# Redesigning a 70-residue minibinder against an integron gene cassette protein

The target is a bacterial integron gene cassette protein; the chain shown may be one domain of it. Integrons are genetic elements that capture and express mobile gene cassettes.

Target sequence: MHPPARYTLTEVEWDVMVAAMHTELIEIAKQRRIVTYSELALMLPVYIHPGSYTFTRLLSRVCGDAERAGEGLLCALVVSKATGIPGGGYFTGIAERGCVEDDPIDCWRADVERVFARWEGQ

Starting binder sequence: MSKLEELLELMEKAGDPRFKKYPEAIEIILSVYTDEELEELKENYKKYGMINAWIDMYFGKGEEEFEEEN

Folding the sequences together gives this model.
């Protein structure tokens, strides 16, 4: 006895979840908040486990789209409950973007401040 | 009343904050499921208080986040 067998969201489901996650992250940015992956997952229309490949793909898509749109790197606001910083996928992205700081945490902090500044007073 | 409508009504009567904020999104997402799947989702909703995409949890694991939440 197990749940419906689905490996991925349909395109329509995907688009809806992307839009909802984007909405939540913008609201979080305007409040100058940091949230955990689990907290974000509980805000969405349907629950997708934050440890899943689908959740990671959603967050990556929202974050990439936001960065390209000049909205800031919204995934900077989403952190592991245990560490208080983003997961390894975030820092792989920082390396690809050419972080020049000795400590990648300083690049992350700068990303957070840029997001907060982008949405200040909005 | 359809199985979809039964589940949506259950969420509404429960005062689900996700349904309050995203009622149309939830209806769109749930519309892709069969009646059998909707019945399973309804039973899971009664147990957990949320619509859980079981298949995604069953097949996917972001080890970093999953380990930190467990």
């Amino acid at each position: 006895m197990h749940p419906p067998a689905r490996y991925t969201l349909t395109e329509v489901e995907w688009d809806v979840m992307v839009a909802a996650m984007h909405t939540e992250l913008i609201e979080i940015a305007k409040q100058r908040r940091i949230v955990t992956y689990s907290e974000l997952a509980l805000m969405l229309p349907v629950y997708i486990h934050p440890g899943s490949y689908t959740f990671t793909r959603l967050l990556s898509r929202v974050c990439g789209d936001a960065e390209r749109a000049g909205e800031g790197l919204l995934c900077a606001l989403v952190v592991s409950k245990a560490t208080g910083i983003p997961g390894g996928g975030y820092f792989t992205g920082i390396a690809e973007r050419g972080c020049v700081e000795d400590d990648p945490i300083d690049c992350w902090r700068a990303d957070v401040e840029r997001v907060f500044a982008r949405w200040e007073g909005q | 009343m359809s199985k979809l409508e039964e589940l949506l009504e259950l969420m509404e009567k429960a005062g689900d904050p996700r349904f309050k904020k995203y009622p149309e999104a939830i209806e769109i997402i749930l519309s892709v499921y069969t009646d059998e799947e909707l019945e399973e989702l309804k039973e899971n909703y009664k147990k957990y208080g949320m619509i859980n995409a079981w298949i995604d949890m069953y097949f996917g694991k972001g080890e970093e986040e999953f380990e930190e939440e467990n």

The site on the target combines a helix running from about Val12 to Glu27 with several loops: the N-terminal stretch from His2 to Thr10, the segment from Leu44 to Pro50, and Val79 to Ala82. It is chemically mixed. Glu13, Glu24 and Glu27 give the helix an acidic side, Val12, Val16, Leu42, Pro45 and Val46 offer greasy surface, and Arg6 and Lys81 are basic.

Nothing here was measured in a laboratory: the structures were modelled, and each effect was judged by how confidently a structure prediction model placed the interface. Each trial altered the best design so far, called the parent, and a variant became the new parent only if it ranked higher.

Trial 1. The swap was R18I/K61L/E63K/E69R, made in the starting design. The variant scored below its parent, which was kept. Arg18, on the binder's second helix, had hydrogen-bonded through its side chain to the backbone of target Leu42 and lain against Leu44. Ile18 touched Met43 and Pro45 instead. Positions 61 and 63 met nothing on the target before or after, and residue 69 lost a faint contact with Lys81. The binder also moved, costing Ile28 its contact with Val16 and Val32 its contact with Glu13. A likely factor is that isoleucine's side chain cannot hydrogen-bond, though four changes came together.

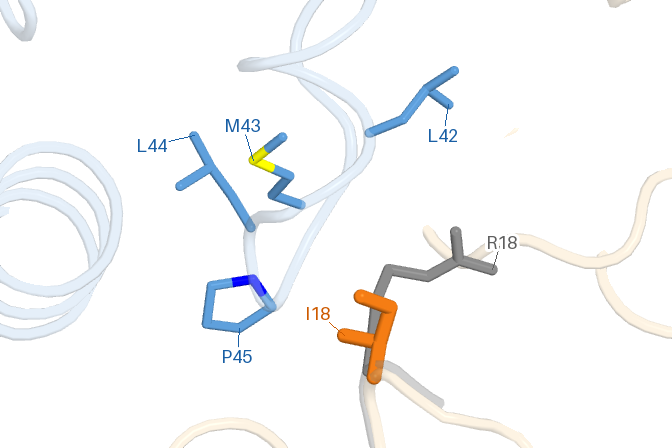
R18I in close-up, with the old side chain gray, the new one orange, and target residues Leu42, Met43, Leu44 and Pro45 blue. Here and below, any dashes link polar atoms that lie close in one sampled model; the text counts only contacts that most of the models share.

Trial 2. Next came E65K/E69D, both on the binder's last helix. Predicted affinity rose, and the variant became the parent. Glu65 had rested against target Tyr37 and Pro50, whereas Lys65 held no lasting contact. Residue 69 exchanged a light touch on Lys81 for equally light ones on Tyr37, Gly87 and Gly88, and the binder shifted on the surface. These contacts do not explain the gain.

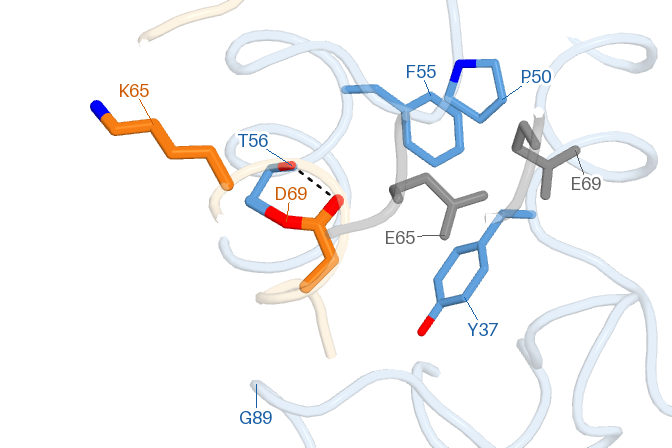
E65K/E69D in close-up, the old binder laid onto the new pose, with target residues Tyr37, Pro50, Phe55, Thr56 and Gly89.

Trial 3. R18Y/M50I was tried in the new parent. It ranked far lower and was dropped. In the parent, Arg18 lay along target Leu44, and Met50, in the loop before the last helix, touched Leu42 and Tyr47. The variant could not be placed reliably, so its own contacts cannot be read. Tyrosine lacks arginine's positive charge and isoleucine is a stiffer, branched replacement for methionine, but the trial cannot say which change mattered more.

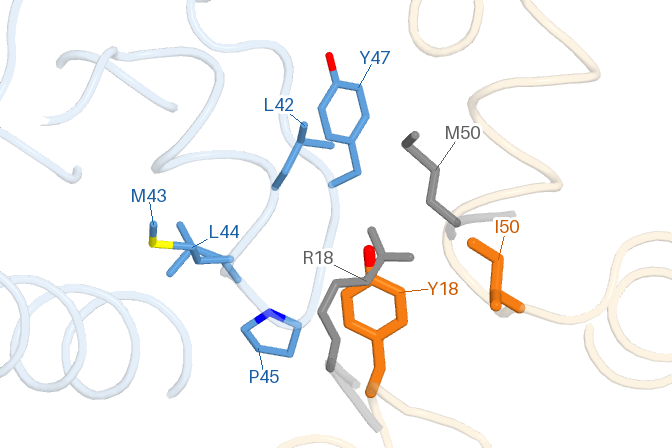
R18Y/M50I in close-up, with target residues Leu42, Met43, Leu44, Pro45 and Tyr47.

Trial 4. The swap was Y22V/N70E. The variant scored far below the parent, which stayed in place. Tyr22 sits in the loop after the second helix. Its side chain had hydrogen-bonded to Glu24 and to the backbone of Ala20, while also touching Ala20, Glu24 and Pro45. Asn70, at the chain's end, only grazed Tyr37. No trustworthy pose came back. Valine has neither the aromatic ring nor the hydroxyl, which probably contributed to the drop.

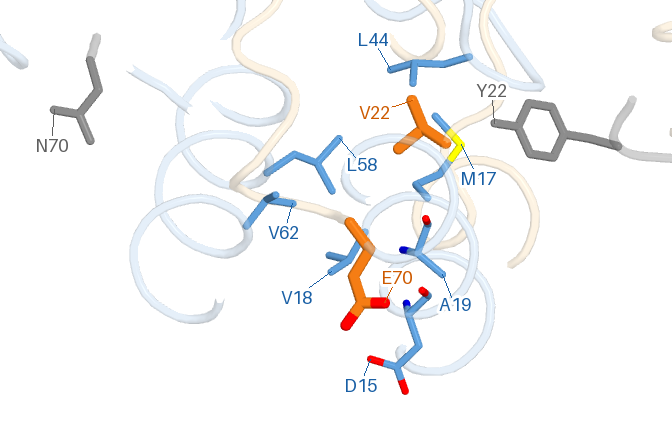
N70E/Y22V in close-up, the variant laid onto the earlier design's pose, with target residues Asp15, Met17, Val18, Ala19, Leu44, Leu58 and Val62.

Trial 5. Y33R/D56I altered two loop positions. Predicted affinity fell, and the parent was retained. Tyr33 had made no lasting contact; Arg33 formed a salt bridge with target Glu13. Asp56 had touched Ser52, while Ile56 hydrogen-bonded through its backbone to Arg6. The binder shifted, however. Ile51 traded Val46 for Leu42 and Tyr47, Trp54 gained Val46, Met50 lost Tyr47, and Tyr22 lost its hydrogen bond to the backbone of Ala20. The new salt bridge, it seems, did not make up for the disruption elsewhere.

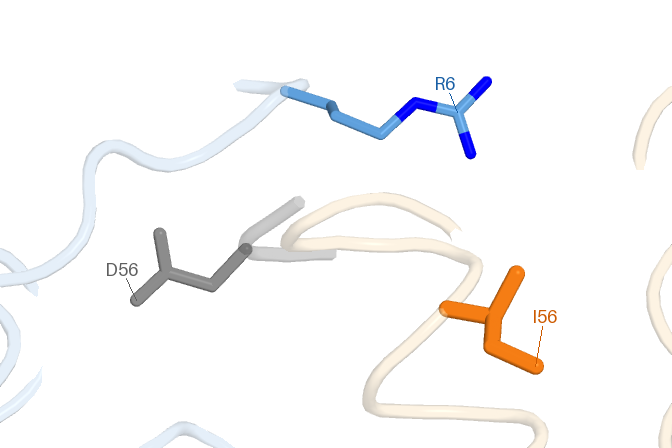
D56I in close-up, the old binder laid onto the new pose, with target residue Arg6.

Trial 6. Four changes were combined in I51V/M57K/F59Q/D69N. The variant ranked far below the parent and was not kept. Ile51 had lain against target Val46 and paired backbone to backbone with Tyr47. Met57 and Phe59 had no lasting partner, and Asp69 only skimmed Tyr37, Gly87 and Gly88. With no dependable pose for the variant, the contacts cannot show which change did the damage.

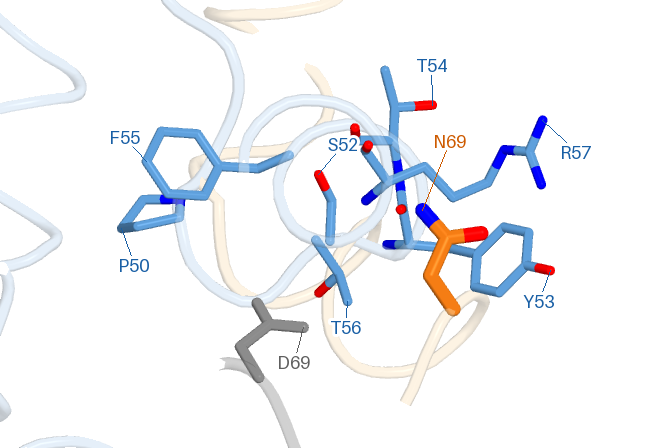
D69N in close-up, the variant laid onto the earlier design's pose, with target residues Pro50, Ser52, Tyr53, Thr54, Phe55, Thr56 and Arg57.

Trial 7. R18Q/E67S was the next swap. Its score came out far below the parent's, so the parent stood. Gln18 hydrogen-bonded through its side chain to the backbone of target Leu42, but gave up Arg18's contact with Leu44. Ser67 lost Glu67's faint touches on Gly87, Gly88 and Gly89. Nearby, Lys21 lost its salt bridge with Glu27, and Tyr22 its hydrogen bond to the backbone of Ala20. Glutamine is shorter than arginine and uncharged, so one hydrogen bond was perhaps a poor substitute.

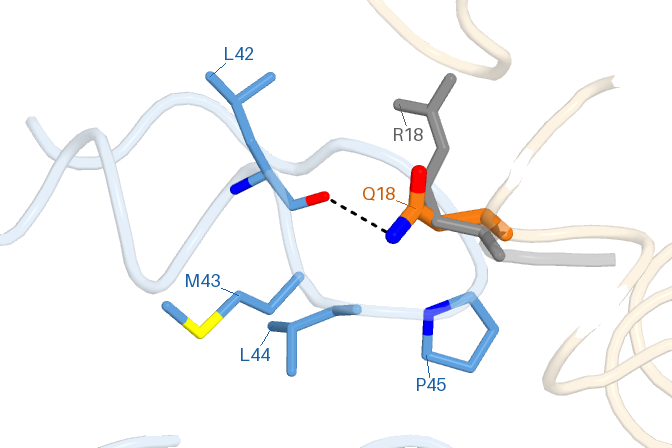
R18Q in close-up, with target residues Leu42, Met43, Leu44 and Pro45.

Trial 8. K21L/F66E changed one residue on the second helix and one on the last. Predicted affinity fell steeply, and the parent was kept. Lys21 had formed salt bridges with target Glu24 and Glu27, and Phe66 had rested on Gly51. The variant had no reliable pose. Leucine carries no charge to answer the two glutamates, a plausible part of the loss, but F66E was changed alongside it.

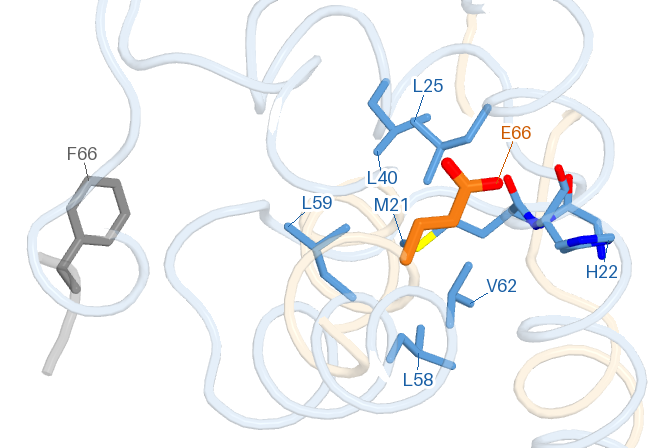
F66E in close-up, the variant laid onto the earlier design's pose, with target residues Ala20, Met21, His22, Leu25, Leu40, Leu58, Leu59 and Val62.

Trial 9. I28L/V32Q altered the third helix, which faces the target's Val12 to Val16 stretch. The variant scored above the parent and replaced it. Leu28 moved from Ile28's partner, Val16, to Val12. Gln32 also met Val12, where Val32 had touched Glu13. The binder shifted, and Tyr33 gained a hydrogen bond to Glu13. A polar glutamine may suit this mixed surface better than valine, though the two changes were not separated.

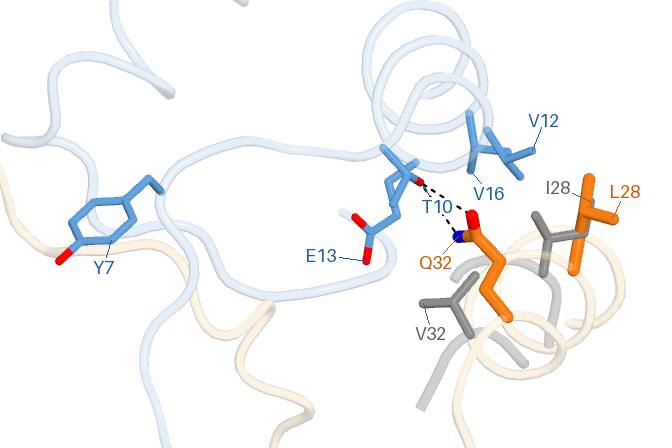
V32Q/I28L in close-up, with target residues Tyr7, Thr10, Val12, Glu13 and Val16.

Trial 10. Y22S/I26F/E40F/D69S was built on that parent. It ranked far lower and was discarded. Ser22 kept none of Tyr22's contacts with target Ala20 and Pro45, nor its hydrogen bond to Glu24. Phe26 still met Pro45, as Ile26 had. Residue 40 lost a faint touch on Pro3, and Ser69 lost Asp69's hydrogen bond to Ser38 and its contact with Lys81. Further off, Lys21 lost its salt bridge with Glu27, Ile51 its contact with Val46, and Trp54 its contact with Pro3. Serine is probably too small to fill tyrosine's place.

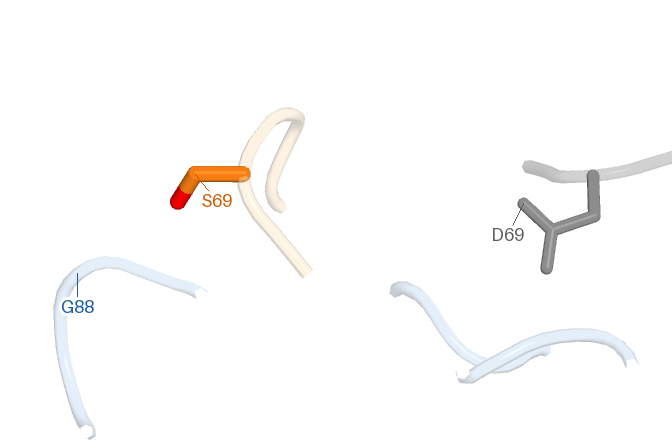
D69S in close-up, the old binder laid onto the new pose, with target residue Gly88.

Trial 11. The swap was N52P/W54S/K61E/D69E. Predicted affinity rose, and all four changes were carried forward. Trp54 had rested against target Pro3 and Arg6. Ser54 stayed against Arg6, paired with it backbone to backbone, and hydrogen-bonded to Glu13 through both its backbone and its side chain. Pro52 lightly touched Val46 and Tyr47, Asn52 having touched only Tyr47. Residue 61 remained without a partner. Glu69 exchanged Asp69's contacts with Ser38 and Lys81 for a backbone pairing with Ala82. Ala25 gained Val16, while Tyr33 lost its hydrogen bond to Glu13. Serine's small, polar side chain appears to suit the spot beside Glu13, but the gain belongs to the set.

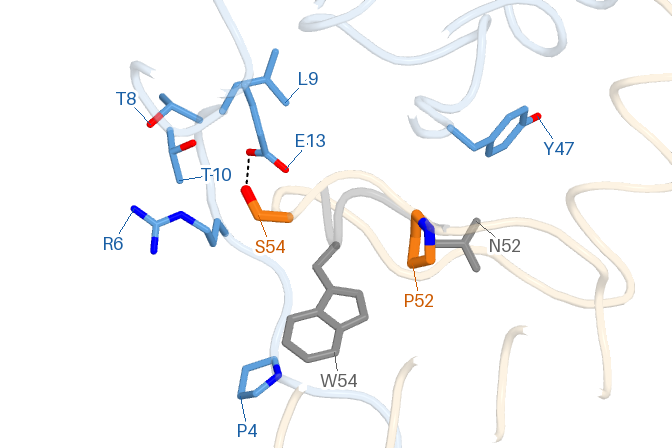
W54S/N52P in close-up, with target residues Pro4, Arg6, Thr8, Leu9, Thr10, Glu13 and Tyr47.

Trial 12. Y22Q/A53E/F66W/E69R was tested in the new parent. The variant scored far below it and was rejected. Tyr22 had touched target Ala20, Glu24 and Pro45 and hydrogen-bonded to Glu24. Ala53 had paired through its backbone with Tyr47, Phe66 had lain against His49 and Pro50, and Glu69 had paired through its backbone with Ala82. No pose could be trusted afterwards. Glutamine's lack of an aromatic ring may have hurt, but the four effects cannot be separated.

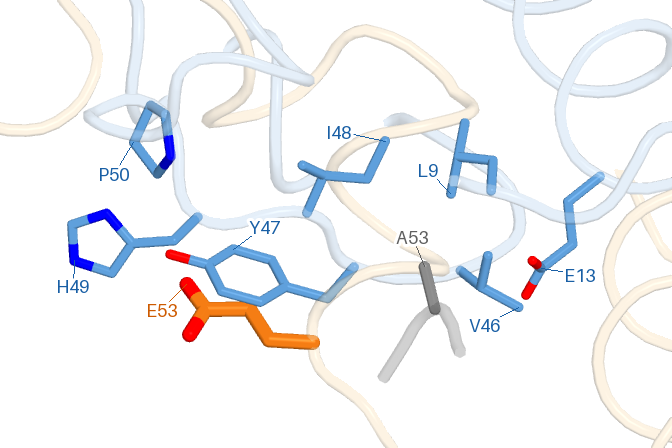
A53E in close-up, the variant laid onto the earlier design's pose, with target residues Leu9, Glu13, Val46, Tyr47, Ile48, His49 and Pro50.

Trial 13. I51V/E69D shortened two side chains slightly. The result ranked far below the parent, which was retained. Ile51 had rested on target Val46 and paired with the backbone of Tyr47; Glu69 had paired with the backbone of Ala82. The variant lacked a reliable pose, and the parent's contacts do not explain so large a fall from such mild changes.

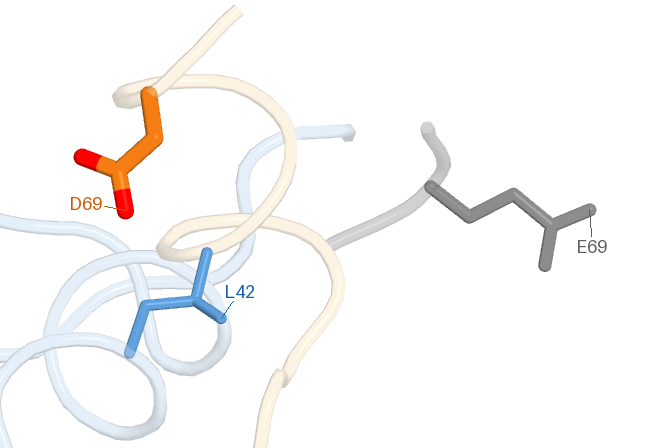
E69D in close-up, the variant laid onto the earlier design's pose, with target residue Leu42.

Trial 14. I51F/F59M/G62F/E68V came next. Predicted affinity dropped sharply, and the parent stayed. Phe51 kept both the contact with target Val46 and the backbone pairing with Tyr47. Met59, however, lost Phe59's contact with Tyr47, and Val68 lost a faint touch on Lys81; residue 62 met nothing either way. Tyr33 gained a hydrogen bond to Glu13, but Ala25 lost Val16, and Ser54 lost its contact with Arg6 and its backbone hydrogen bond to Glu13. Phenylalanine's extra bulk at position 51 may have strained the neighboring loop.

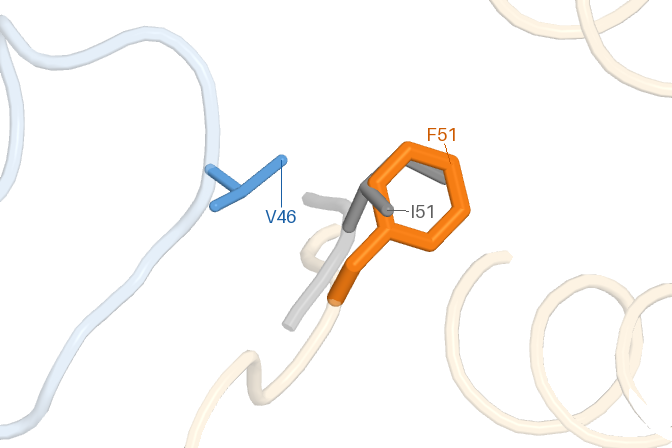
I51F in close-up, with target residue Val46.

Trial 15. Y22W/F66Y replaced one aromatic residue with another at two positions. The score was essentially level with the parent's, so the parent was kept. Trp22 preserved Tyr22's contacts with target Ala20, Glu24 and Pro45 and its hydrogen bond to Glu24. It added Thr23 and a side-chain hydrogen bond to the backbone of Met43. Tyr66 lost Phe66's contacts with His49 and Pro50, Arg18 lost Leu44, and Ala25 exchanged Val16 for Pro45. Gains and losses may simply have balanced.

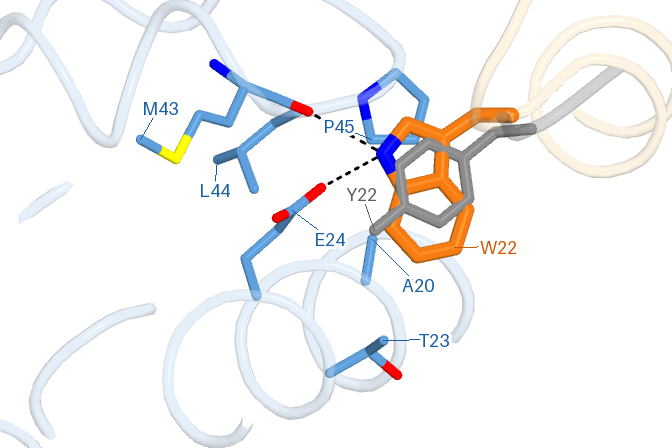
Y22W in close-up, with target residues Ala20, Thr23, Glu24, Met43, Leu44 and Pro45.

Trial 16. The swap was E40I/A53P. It ranked far below the parent and went no further. Ile40 rested on target Pro3 and Pro4, where Glu40 had only grazed His2. Pro53 touched Val46 but lost Ala53's backbone pairing with Tyr47. New contacts joined Tyr33 to Glu13, Asp56 to Thr54 and Met57 to Ile48, yet Ser54 lost both hydrogen bonds to Glu13 and Ala25 lost Val16. Proline has less capacity for backbone hydrogen bonding than alanine, which fits the lost pairing.

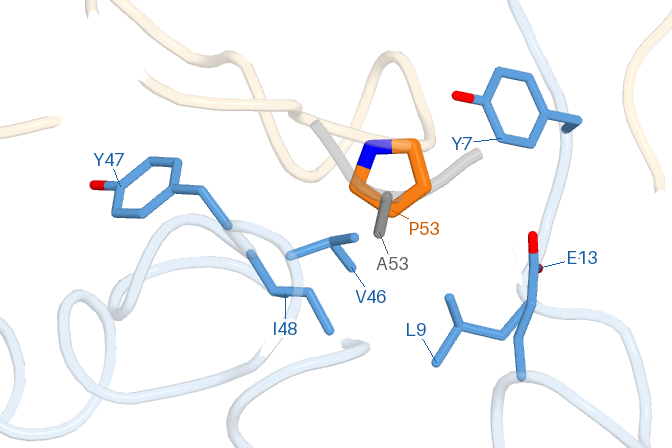
A53P in close-up, with target residues Tyr7, Leu9, Glu13, Val46, Tyr47 and Ile48.

Trial 17. S54E/E63M was tried next. The variant scored far below the parent, which remained. Glu54 kept none of Ser54's links to target Arg6 and Glu13, making only a hydrogen bond to Thr54. Met63 rested on His49, where Glu63 had lightly touched Tyr47 and His49. Next door, Ile55 lost Thr8, Leu9 and Thr54. Repulsion between Glu54 and the target's Glu13 is a likely contributor.

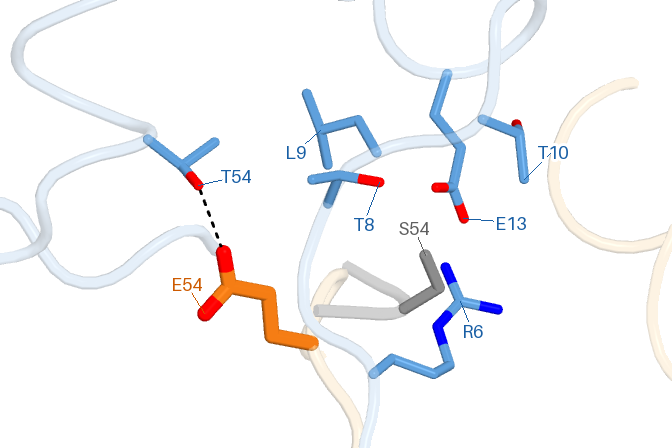
S54E in close-up, with target residues Arg6, Thr8, Leu9, Thr10, Glu13 and Thr54.

Trial 18. The last swap was L28D/S54E/Y58F/E69I. Predicted affinity fell far below the parent's, and the variant was set aside. Leu28 had touched target Val12, Ser54 had held Arg6 and Glu13, and Glu69 had paired with the backbone of Ala82; Tyr58 had no lasting partner. The variant's pose was unreliable. Charged aspartate is a poor match for greasy Val12, which may be part of the reason.

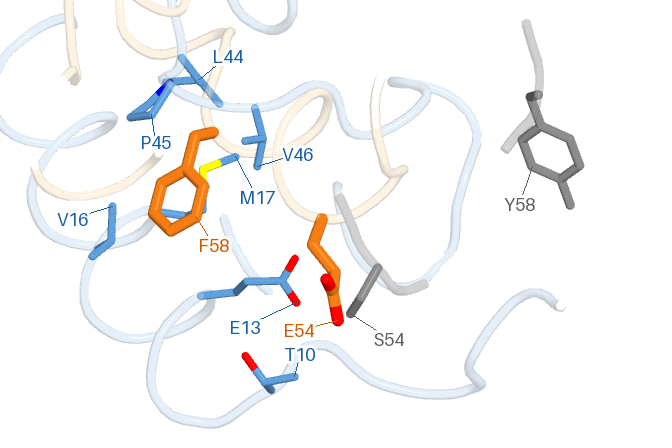
S54E/Y58F in close-up, the variant laid onto the earlier design's pose, with target residues Thr10, Glu13, Val16, Met17, Leu44, Pro45 and Val46.

The parent set in trial 11 therefore finished as the best design, ranking far above the start. It differs from the start by I28L, V32Q, N52P, W54S, K61E and E65K; residue 69 is glutamate again.

Final binder sequence: MSKLEELLELMEKAGDPRFKKYPEAIELILSQYTDEELEELKENYKKYGMIPASIDMYFGEGEEKFEEEN

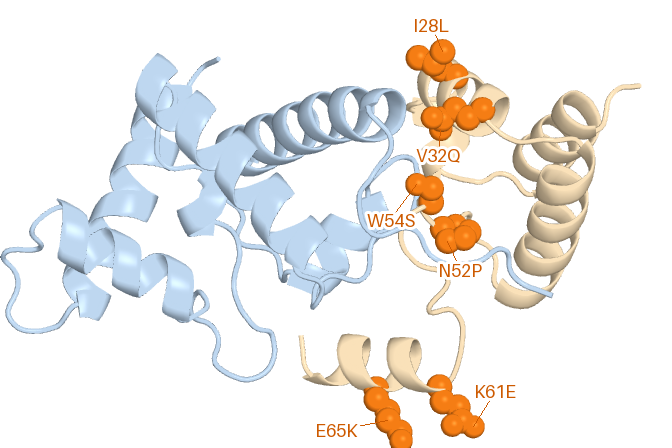
The whole final complex, with the target pale blue, the binder pale orange, and the side chains that differ from the start shown as orange spheres.

What this target wants from a binder, as far as the predictions go, is a match to its mixed surface. Position 22 favors a large aromatic that can also hydrogen-bond: tryptophan held level with tyrosine, while valine, serine and glutamine all appeared in much weaker variants. Arginine is favored at 18 over isoleucine, tyrosine or glutamine, and lysine at 21 suits Glu24 and Glu27. On the third helix, Leu28 and Gln32 face Val12, and aspartate at 28 looks unwise.

In the loop, Ile51 and Ala53 run along Val46 and Tyr47. Valine or phenylalanine at 51, and glutamate or proline at 53, came only with large predicted losses. At 54 the predictions favor small, polar serine and disfavor glutamate beside Glu13. Phe66 offers an aromatic face to His49 and Pro50; tyrosine there coincided with no net change, glutamate and tryptophan with large drops. Position 69 is less clear, since both aspartate and glutamate featured in improved designs.

Most of these changes were made in company, so each preference is a lead rather than a proven rule. The safest reading is to keep the aromatic at 22, the positive charges at 18 and 21, and the loop's backbone pairing, and to avoid adding negative charge near Glu13.